Replacements in a minibinder against the Para-Rep C3 endonuclease domain

The target was the CRESS-DNA virus Rep endonuclease domain of Para-Rep C3, from Milk vetch dwarf C3 alphasatellite.

Target sequence: TVQSTCWVFTLNFKGEIPILPFNERVQYACWQHERVGHDHLQGFIQMKAQQSLGQMKAIIPGAHFEKMRALNSDQAKAYAMKEDTRIEGPWEYGKY

Starting 76-residue minibinder: SEEEMDRFIERLKRMSREELIRYLEELLRRARHDPRARRVIERVIRILRNSPEKKREAVNQYGHNIYRIFKKLEAQ

The predicted pose of the binder on its target:
């Protein structure tokens, strides 16, 4: 089973911007509202411990996740905060 | 600084829902010429009024933005 501490996520939504229910198991997250054809949240999330894909889906139901290696976290964070497609945000949680 | 931001966000978390709404309403009045800041502040107020159980999550999600708005206004 694939496990990682670092993930990139995309969450499609309609209507109001979702409030993500992060808790103490999350080390850091940043995300923003993007619109490329449709509204979505684009984000990076770093967990305090290794998580499976199923565990990540429990944290952000409905999101698509891609595993990221910890050494690529700076690039993943920058991608989640890219300004050229940003409608609103970025939002942050925790400490990177 | 990150330390200042962390202390600010912790202060928001310790306020009651009613105190936080009053603080944000004052911040909203100070941001009268900043439409982007006003939209953020108004959204958080709306969350606090309509979904009081989501106060902690709303501060977690918007705390950094509120801090940046506060610092921008303080510098004026």
């Amino acid at each position: 089973t694939v496990q990682s501490t670092c993930w990139v996520f995309t969450l499609n939504f309609k209507g109001e911007i979702p409030i993500l229910p992060f808790n103490e198991r999350v080390q850091y997250a940043c995300w923003q509202h993007e619109r490329v054809g449709h509204d979505h949240l684009q984000g990076f999330i770093q967990m305090k411990a290794q998580q499976s894909l199923g565990q990540m889906k429990a944290i952000i139901p409905g999101a698509h996740f891609e595993k990221m290696r910890a050494l690529n976290s700076d690039q993943a964070k920058a991608y989640a905060m890219k300004e050229d497609t940003r409608i609103e945000g970025p939002w942050e949680y925790g400490k990177y | 600084s990150e330390e200042e931001m962390d202390r600010f966000i912790e202060r928001l978390k310790r306020m009651s829902r009613e105190e936080l709404i009053r603080y944000l309403e004052e911040l909203l009045r100070r941001a009268r010429h900043d439409p982007r800041a006003r939209r953020v502040i108004e959204r958080v107020i709306r969350i606090l009024r309509n979904s009081p159980e989501k106060k902690r999550e709303a501060v977690n999600q918007y705390g950094h933005n509120i801090y940046r708005i506060f610092k921008k206004l303080e510098a004026q």

All structures and binding outcomes here were computed by a prediction model, and none was measured in an experiment.

Trial 1 made the replacements Asn60→His and Gln61→Lys in helix 4 of the starting design, the initial template. That design had no reliable placement on the target, so neither residue had assignable contacts. Carrying the pair, the binder was predicted to be impaired in binding relative to the template. Its placement was also uncertain, leaving no contacts to explain the loss.

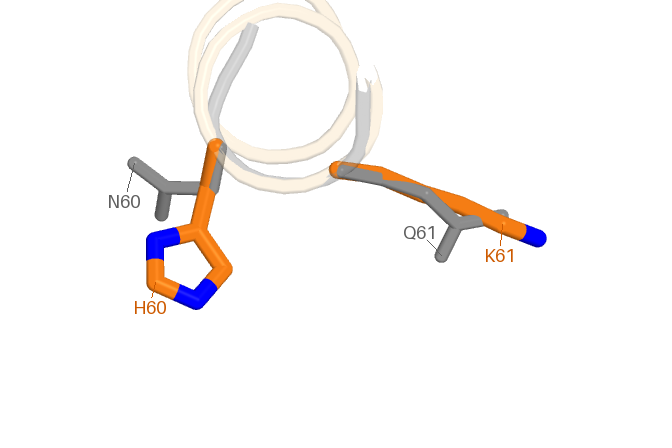
Asn60→His and Gln61→Lys, with the earlier binder overlaid on the new pose; old side chains are gray, new ones orange and target residues blue, though none is near enough to appear here. Throughout, dashed lines are the polar contacts of just the one model drawn; some don't hold up in repeat predictions, and the text doesn't count them.

Trial 2 altered the binder by Gln61→His alone, again with no known partners for the glutamine. Its predicted grip on the target stayed about as it was, and the template was retained. Exchanging the amide for an imidazole ring did not settle the binder on a site.

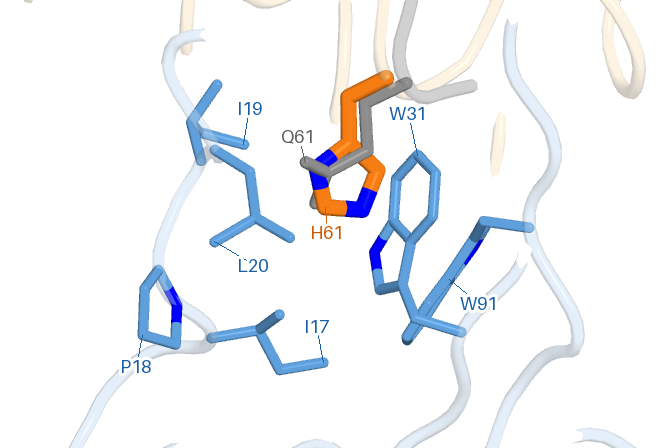
Gln61→His with target residues Ile17 to Leu20, Trp31 and Trp91.

Trial 3 combined Asn60→Arg and Asn65→Met, replacing two small helix 4 amides of undetermined contacts with longer side chains. Computationally, this binder bound less favorably than the template. It could not be placed reliably, and the effects of the two replacements could not be separated.

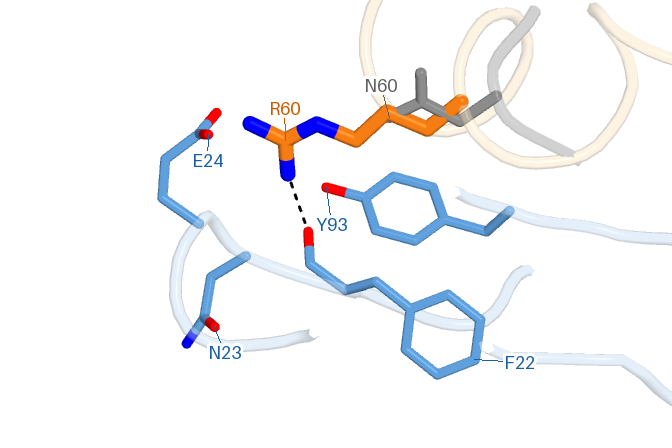
Asn60→Arg with target residues Phe22, Asn23, Glu24 and Tyr93.

Trial 4 tested Asn60→His by itself, with the asparagine's partners still undefined. In predicted binding, the variant was impaired. No dependable structure showed why, but the histidine was unfavorable alone and may have contributed to the result of trial 1.

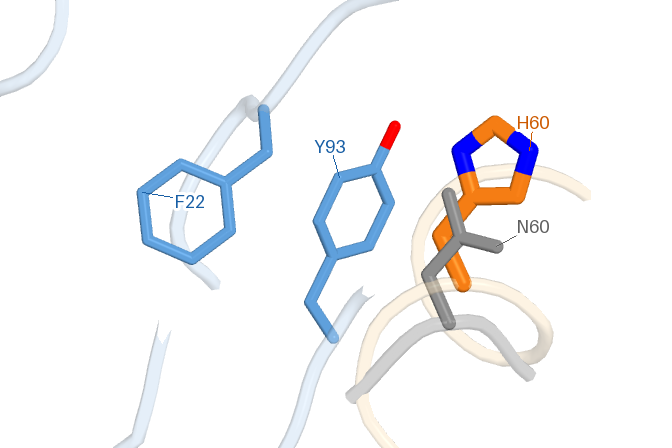
Asn60→His with target residues Phe22 and Tyr93.

Trial 5 paired Arg46→Lys in helix 3 with His64→Trp in helix 4, neither old residue having established contacts. Against the template, the pair likely lost on predicted binding. One replacement kept a positive charge and the other enlarged a ring, but with the binding mode unresolved the cause stayed open.

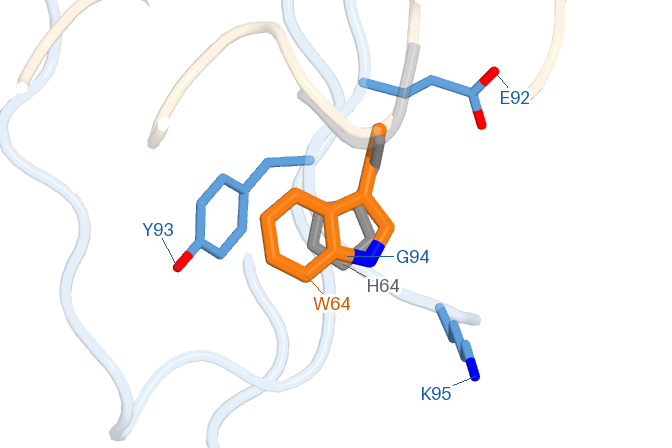
His64→Trp with target residues Glu92 to Lys95, the earlier binder overlaid on the new pose.

Trial 6 made His64→Gln, at the same histidine of unknown contacts. Carrying it, the binder was improved in predicted binding and became the template. It now had a defined position, in which Gln64 lay against target Glu92 and formed a hydrogen bond to the backbone of target Gly94. A slim, flexible amide probably reached this backbone, just past the end of a strand, more easily than the ring of histidine or tryptophan could.

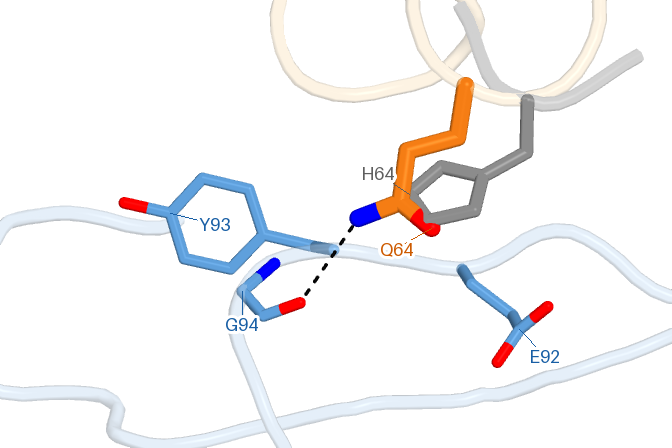
His64→Gln with target residues Glu92, Tyr93 and Gly94.

Trial 7 altered the binder by Ile47→Met and Gln64→Ala. Ile47, in helix 3, had rested on target Ile19, while Gln64 had engaged target Glu92 and Gly94. The predicted grip was greatly loosened, and the binder no longer had a clear placement. Alanine has no side-chain group for a hydrogen bond, which was a plausible cause, although methionine may also have fitted target Ile19 poorly.

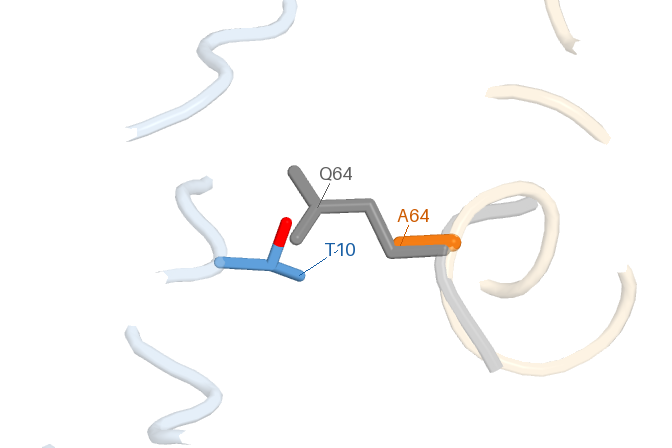
Gln64→Ala with target residue Thr10, the earlier binder overlaid on the new pose.

Trial 8 introduced Asn60→Glu and Asn65→Ser. Asn60 had packed against target Tyr93, and Asn65 had only grazed target Pro90 and Trp91. Computationally, the variant bound slightly less favorably than the template. The new residues kept those contacts, but others shifted. Binder Gln61 lost its hydrogen bond to the backbone of target Pro18 and moved its packing from target Ile19 to Leu20. Binder Glu57 took over from Lys54 against target Ile19, and binder Arg39 gained a hydrogen bond to the backbone of target Ile87. These gains and losses may have nearly cancelled.

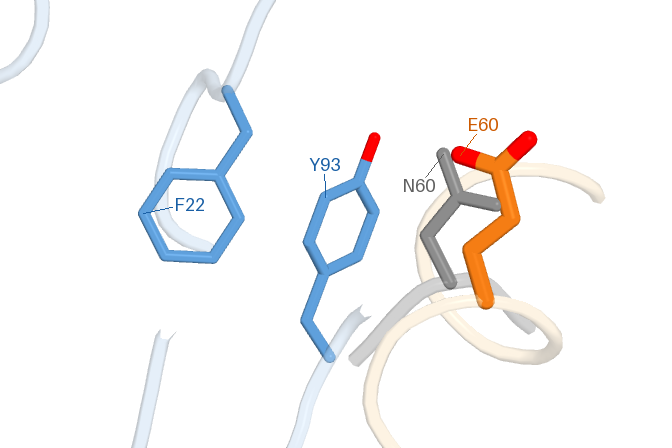
Asn60→Glu with target residues Phe22 and Tyr93.

Trial 9 made Asn60→Tyr, where the asparagine had lain against target Tyr93. Against the template, it lost on predicted binding by a wide margin, and the complex was no longer well defined. An aromatic neighbor does not guarantee room for stacking, and the ring was probably too bulky for this spot.

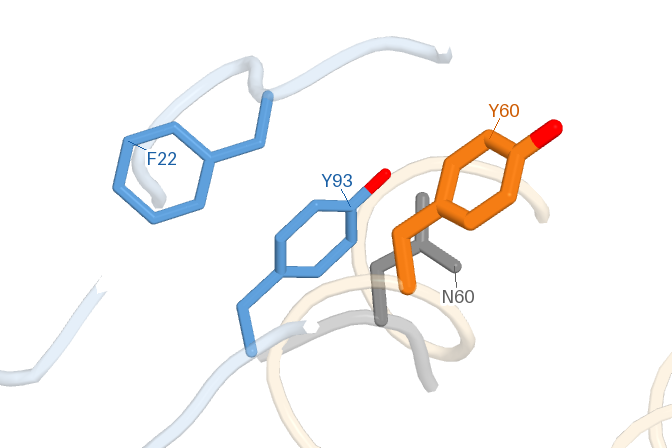
Asn60→Tyr with target residues Phe22 and Tyr93.

Trial 10 combined Ser51→Lys, in a loop, with Phe70→Tyr, in helix 4. Neither old residue had touched the target consistently. Against the template, the pair likely won on predicted binding, and both were carried forward. Lys51 just brushed target Ile19 and Tyr70 had no steady partner, while binder Asn60 gained a hydrogen bond to the backbone of target Phe22. The benefit may have come indirectly, through better seating of helix 4, and could not be assigned to either replacement.

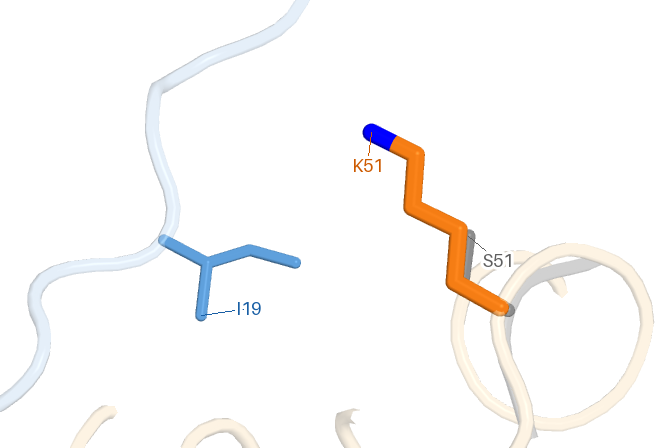
Ser51→Lys with target residue Ile19.

Trial 11 made Glu2→Asp in helix 1 and Tyr23→Phe in helix 2. Glu2 had made marginal contact with target Lys95, and Tyr23 had no lasting contact with the target. Carrying both, the binder was improved in predicted binding and became the template. Asp2 still only skimmed target Lys95 and Phe23 stayed out of the interface, so the contacts did not explain the gain.

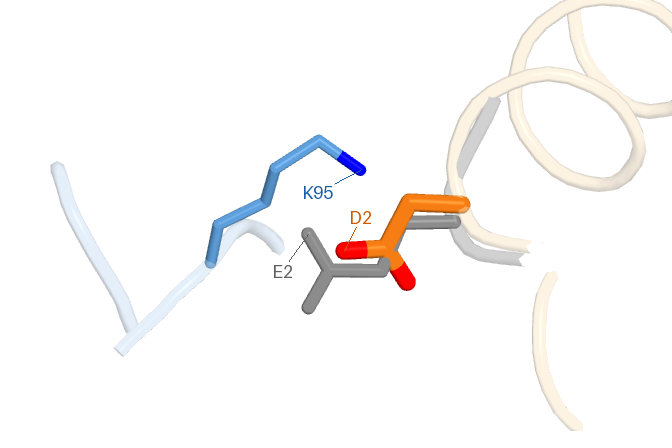
Glu2→Asp with target residue Lys95.

Trial 12 altered the binder by Arg43→Phe and Gln61→Leu. Arg43, in helix 3, had formed a salt bridge with target Glu88. Gln61 had hydrogen-bonded to the backbone of target Pro18 and Leu20 while nestling against target Ile19, Leu20 and Trp31. The modelled grip was sharply loosened, and no trustworthy placement remained. Neither hydrophobic side chain could supply the polar interactions of its predecessor, and either loss might have been responsible.

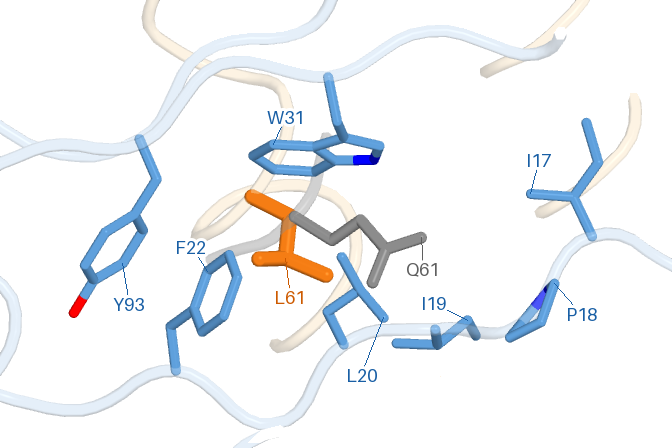
Gln61→Leu with target residues Ile17 to Leu20, Phe22, Trp31 and Tyr93.

Trial 13 made Asn50→Glu in helix 3, where the asparagine had no regular target partner. Computationally, this binder bound more favorably than the template and took its place. Glu50 sat close to target Glu16, a pairing of like charges that would ordinarily repel and did not account for the improvement. The glutamate may instead have steadied its own helix, one turn from binder Arg46.

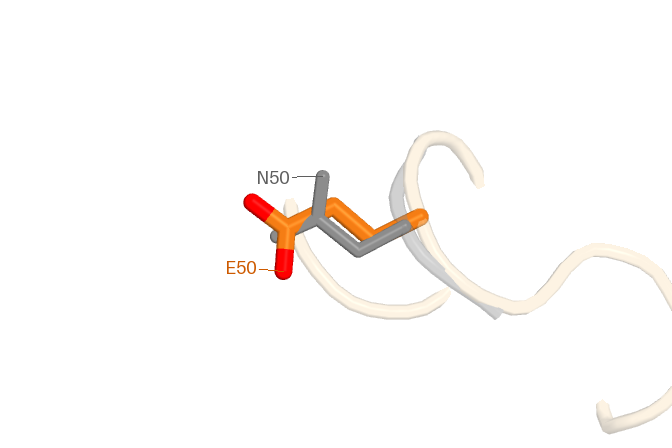
Asn50→Glu, with no target residue near enough to be drawn.

Trial 14 paired Asp6→Glu in helix 1 with Val59→Ile in helix 4. Asp6 had made a salt bridge with target Lys95, and Val59 had no steady target contact. In predicted binding, the variant was impaired. Glu6 kept the bridge and added packing against the lysine, and binder Arg39 gained a bridge to target Glu88. However, binder Gln61 lost its packing against target Leu20, and binder Asn65 lost a hydrogen bond to target Trp91. One or both of the larger side chains may have nudged helix 4 out of its best fit.

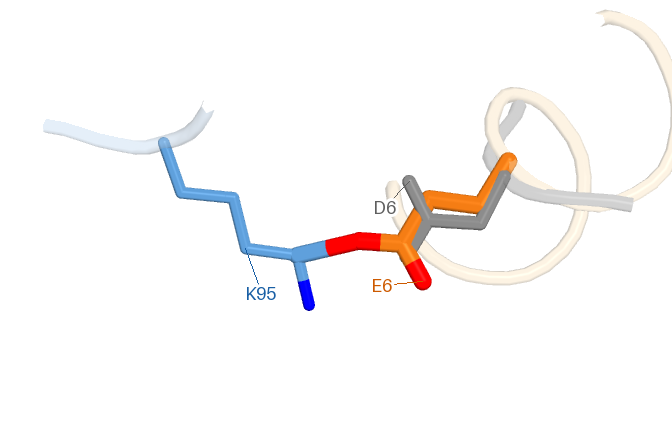
Asp6→Glu with target residue Lys95.

Trial 15 made Gln61→Ile alone, replacing the amide that had bonded to the backbone of target Pro18 and Leu20. Against the template, it lost heavily on predicted binding. Ile61 still lay against target Ile19, Leu20 and Trp31 but could not form those hydrogen bonds, and binder Asn65 lost its bond and packing with target Trp91. New salt bridges from binder Arg39 and Arg56 to target Glu88 and Glu24, respectively, did not compensate. Despite its hydrophobic lining, this site appeared to need a partner for the polar backbone of the target loop.

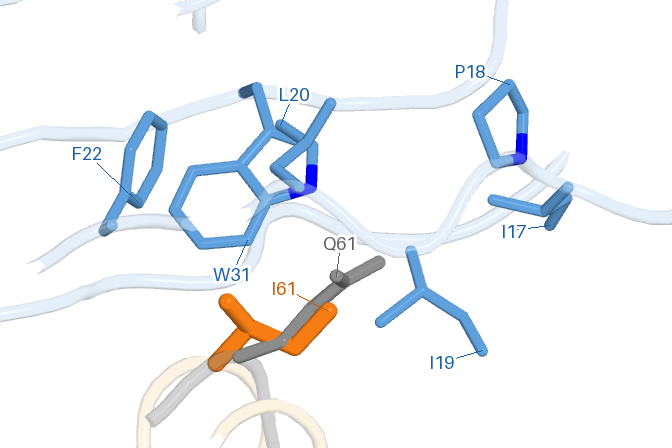
Gln61→Ile with target residues Ile17 to Leu20, Phe22 and Trp31.

Trial 16 combined Asp2→Lys and Asn60→Leu. Asp2 had lightly touched target Lys95, and Asn60 had bonded to the backbone of target Phe22 while resting on target Tyr93. Carrying both, the binder was severely impaired in predicted binding relative to the template. Lys2 put a positive charge beside target Lys95, whose salt bridge with binder Asp6 disappeared, and Leu60 kept the packing but not the hydrogen bond. Repulsion and the missing amide could both have contributed, outweighing gains elsewhere such as a bond from binder Arg56 to the backbone of target Phe22.

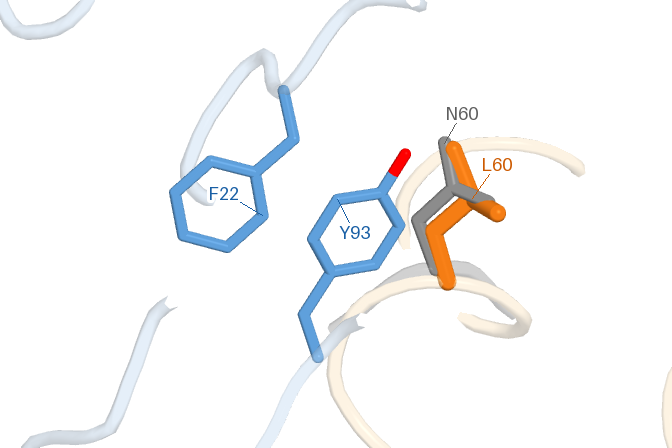
Asn60→Leu with target residues Phe22 and Tyr93.

Trial 17 altered the binder by Gln61→His and Gln64→Pro. Both glutamines had held target backbone, the first at Pro18 and Leu20 and the second at Gly94. The predicted grip was much loosened, and the binder's position became uncertain. Proline removed an amide and probably distorted helix 4, while histidine may have lacked glutamine's reach. The neutral result for Gln61→His in trial 2 did not clear it, since that template had no defined interface to lose.

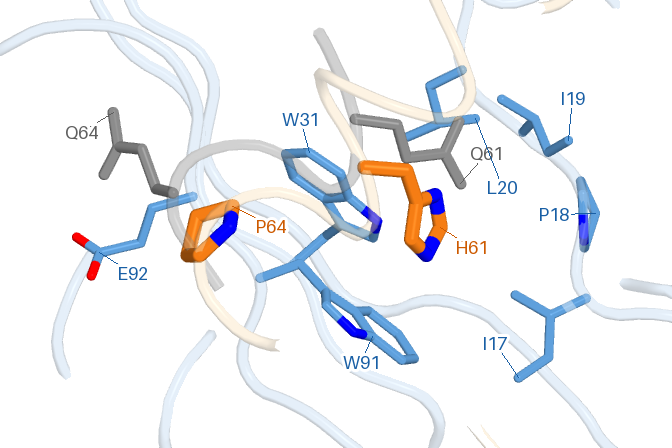
Gln61→His and Gln64→Pro with target residues Ile17 to Leu20, Trp31, Trp91 and Glu92.

Trial 18 made Val40→Ser in helix 3 and Glu57→Ala in helix 4. Val40 had grazed target Glu88 and Trp91, and Glu57 had lain against target Ile19 and Pro21. Computationally, the variant bound more favorably than the template, and both replacements were kept. Ser40 had only slight contact with target Glu88, as did Ala57 with target Ile19 and Leu20. Binder Asn65 lost its hydrogen bond to target Trp91, suggesting that this bond was dispensable. Removing a charge from beside a hydrophobic loop may have helped, though neither replacement was tested alone.

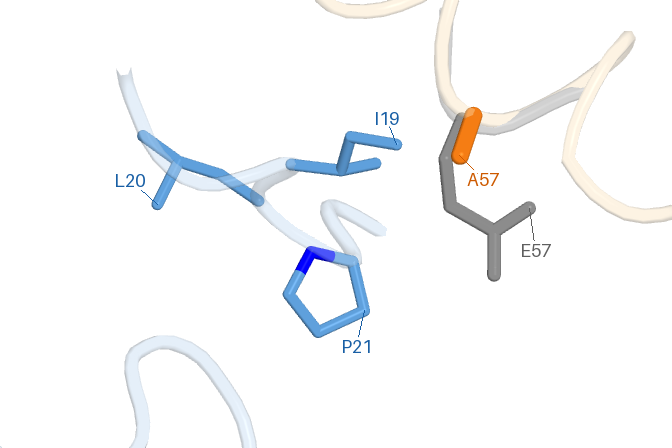
Glu57→Ala with target residues Ile19, Leu20 and Pro21.

The design from trial 18 was the best overall, with a confidently modelled interface and far better predicted binding than the start. It carried Glu2→Asp, Tyr23→Phe, Val40→Ser, Asn50→Glu, Ser51→Lys, Glu57→Ala, His64→Gln and Phe70→Tyr.

Final sequence: SDEEMDRFIERLKRMSREELIRFLEELLRRARHDPRARRSIERVIRILREKPEKKRAAVNQYGQNIYRIYKKLEAQ

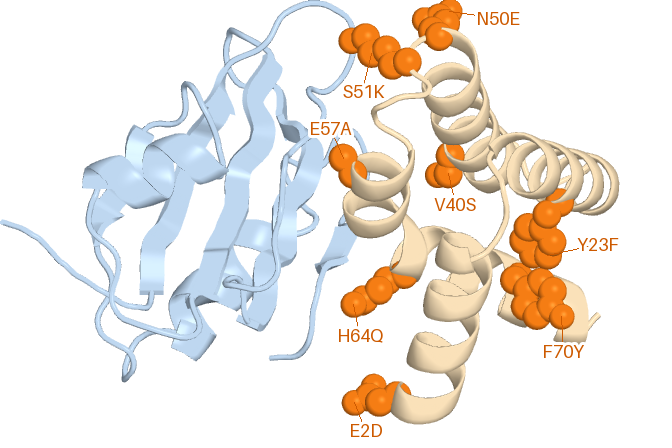
The whole final complex, with the target pale blue, the binder pale orange and side chains that differ from the start as orange spheres.

The predictions favored a binder whose helix 4 offered amide side chains to the target's backbone. Binder Asn60 bonded to target Phe22, binder Gln61 to target Pro18 and Leu20, and binder Gln64 to target Gly94, each also packing against nearby target residues. Hydrophobic contact surrounded these bonds, with binder Ile47 and Lys54 on target Ile19, and binder Tyr62 and Asn65 on target Trp91. Complementary charges completed the modelled interface, although none was tested in isolation: binder Arg39 and Arg43 met target Glu88, binder Arg46 met target Glu16, binder Arg68 met target Glu92, and binder Asp6 met target Lys95.

The predictions disfavored trading those backbone-binding amides for hydrophobic or bulky side chains, even where packing survived or extra salt bridges appeared. Every variant that replaced binder Asn60 fared worse, if only slightly with glutamate. On the weaker evidence of paired replacements, the predictions also favored a small, uncharged side chain at binder position 57, and argued against alanine or proline at binder position 64 and a positive charge beside target Lys95.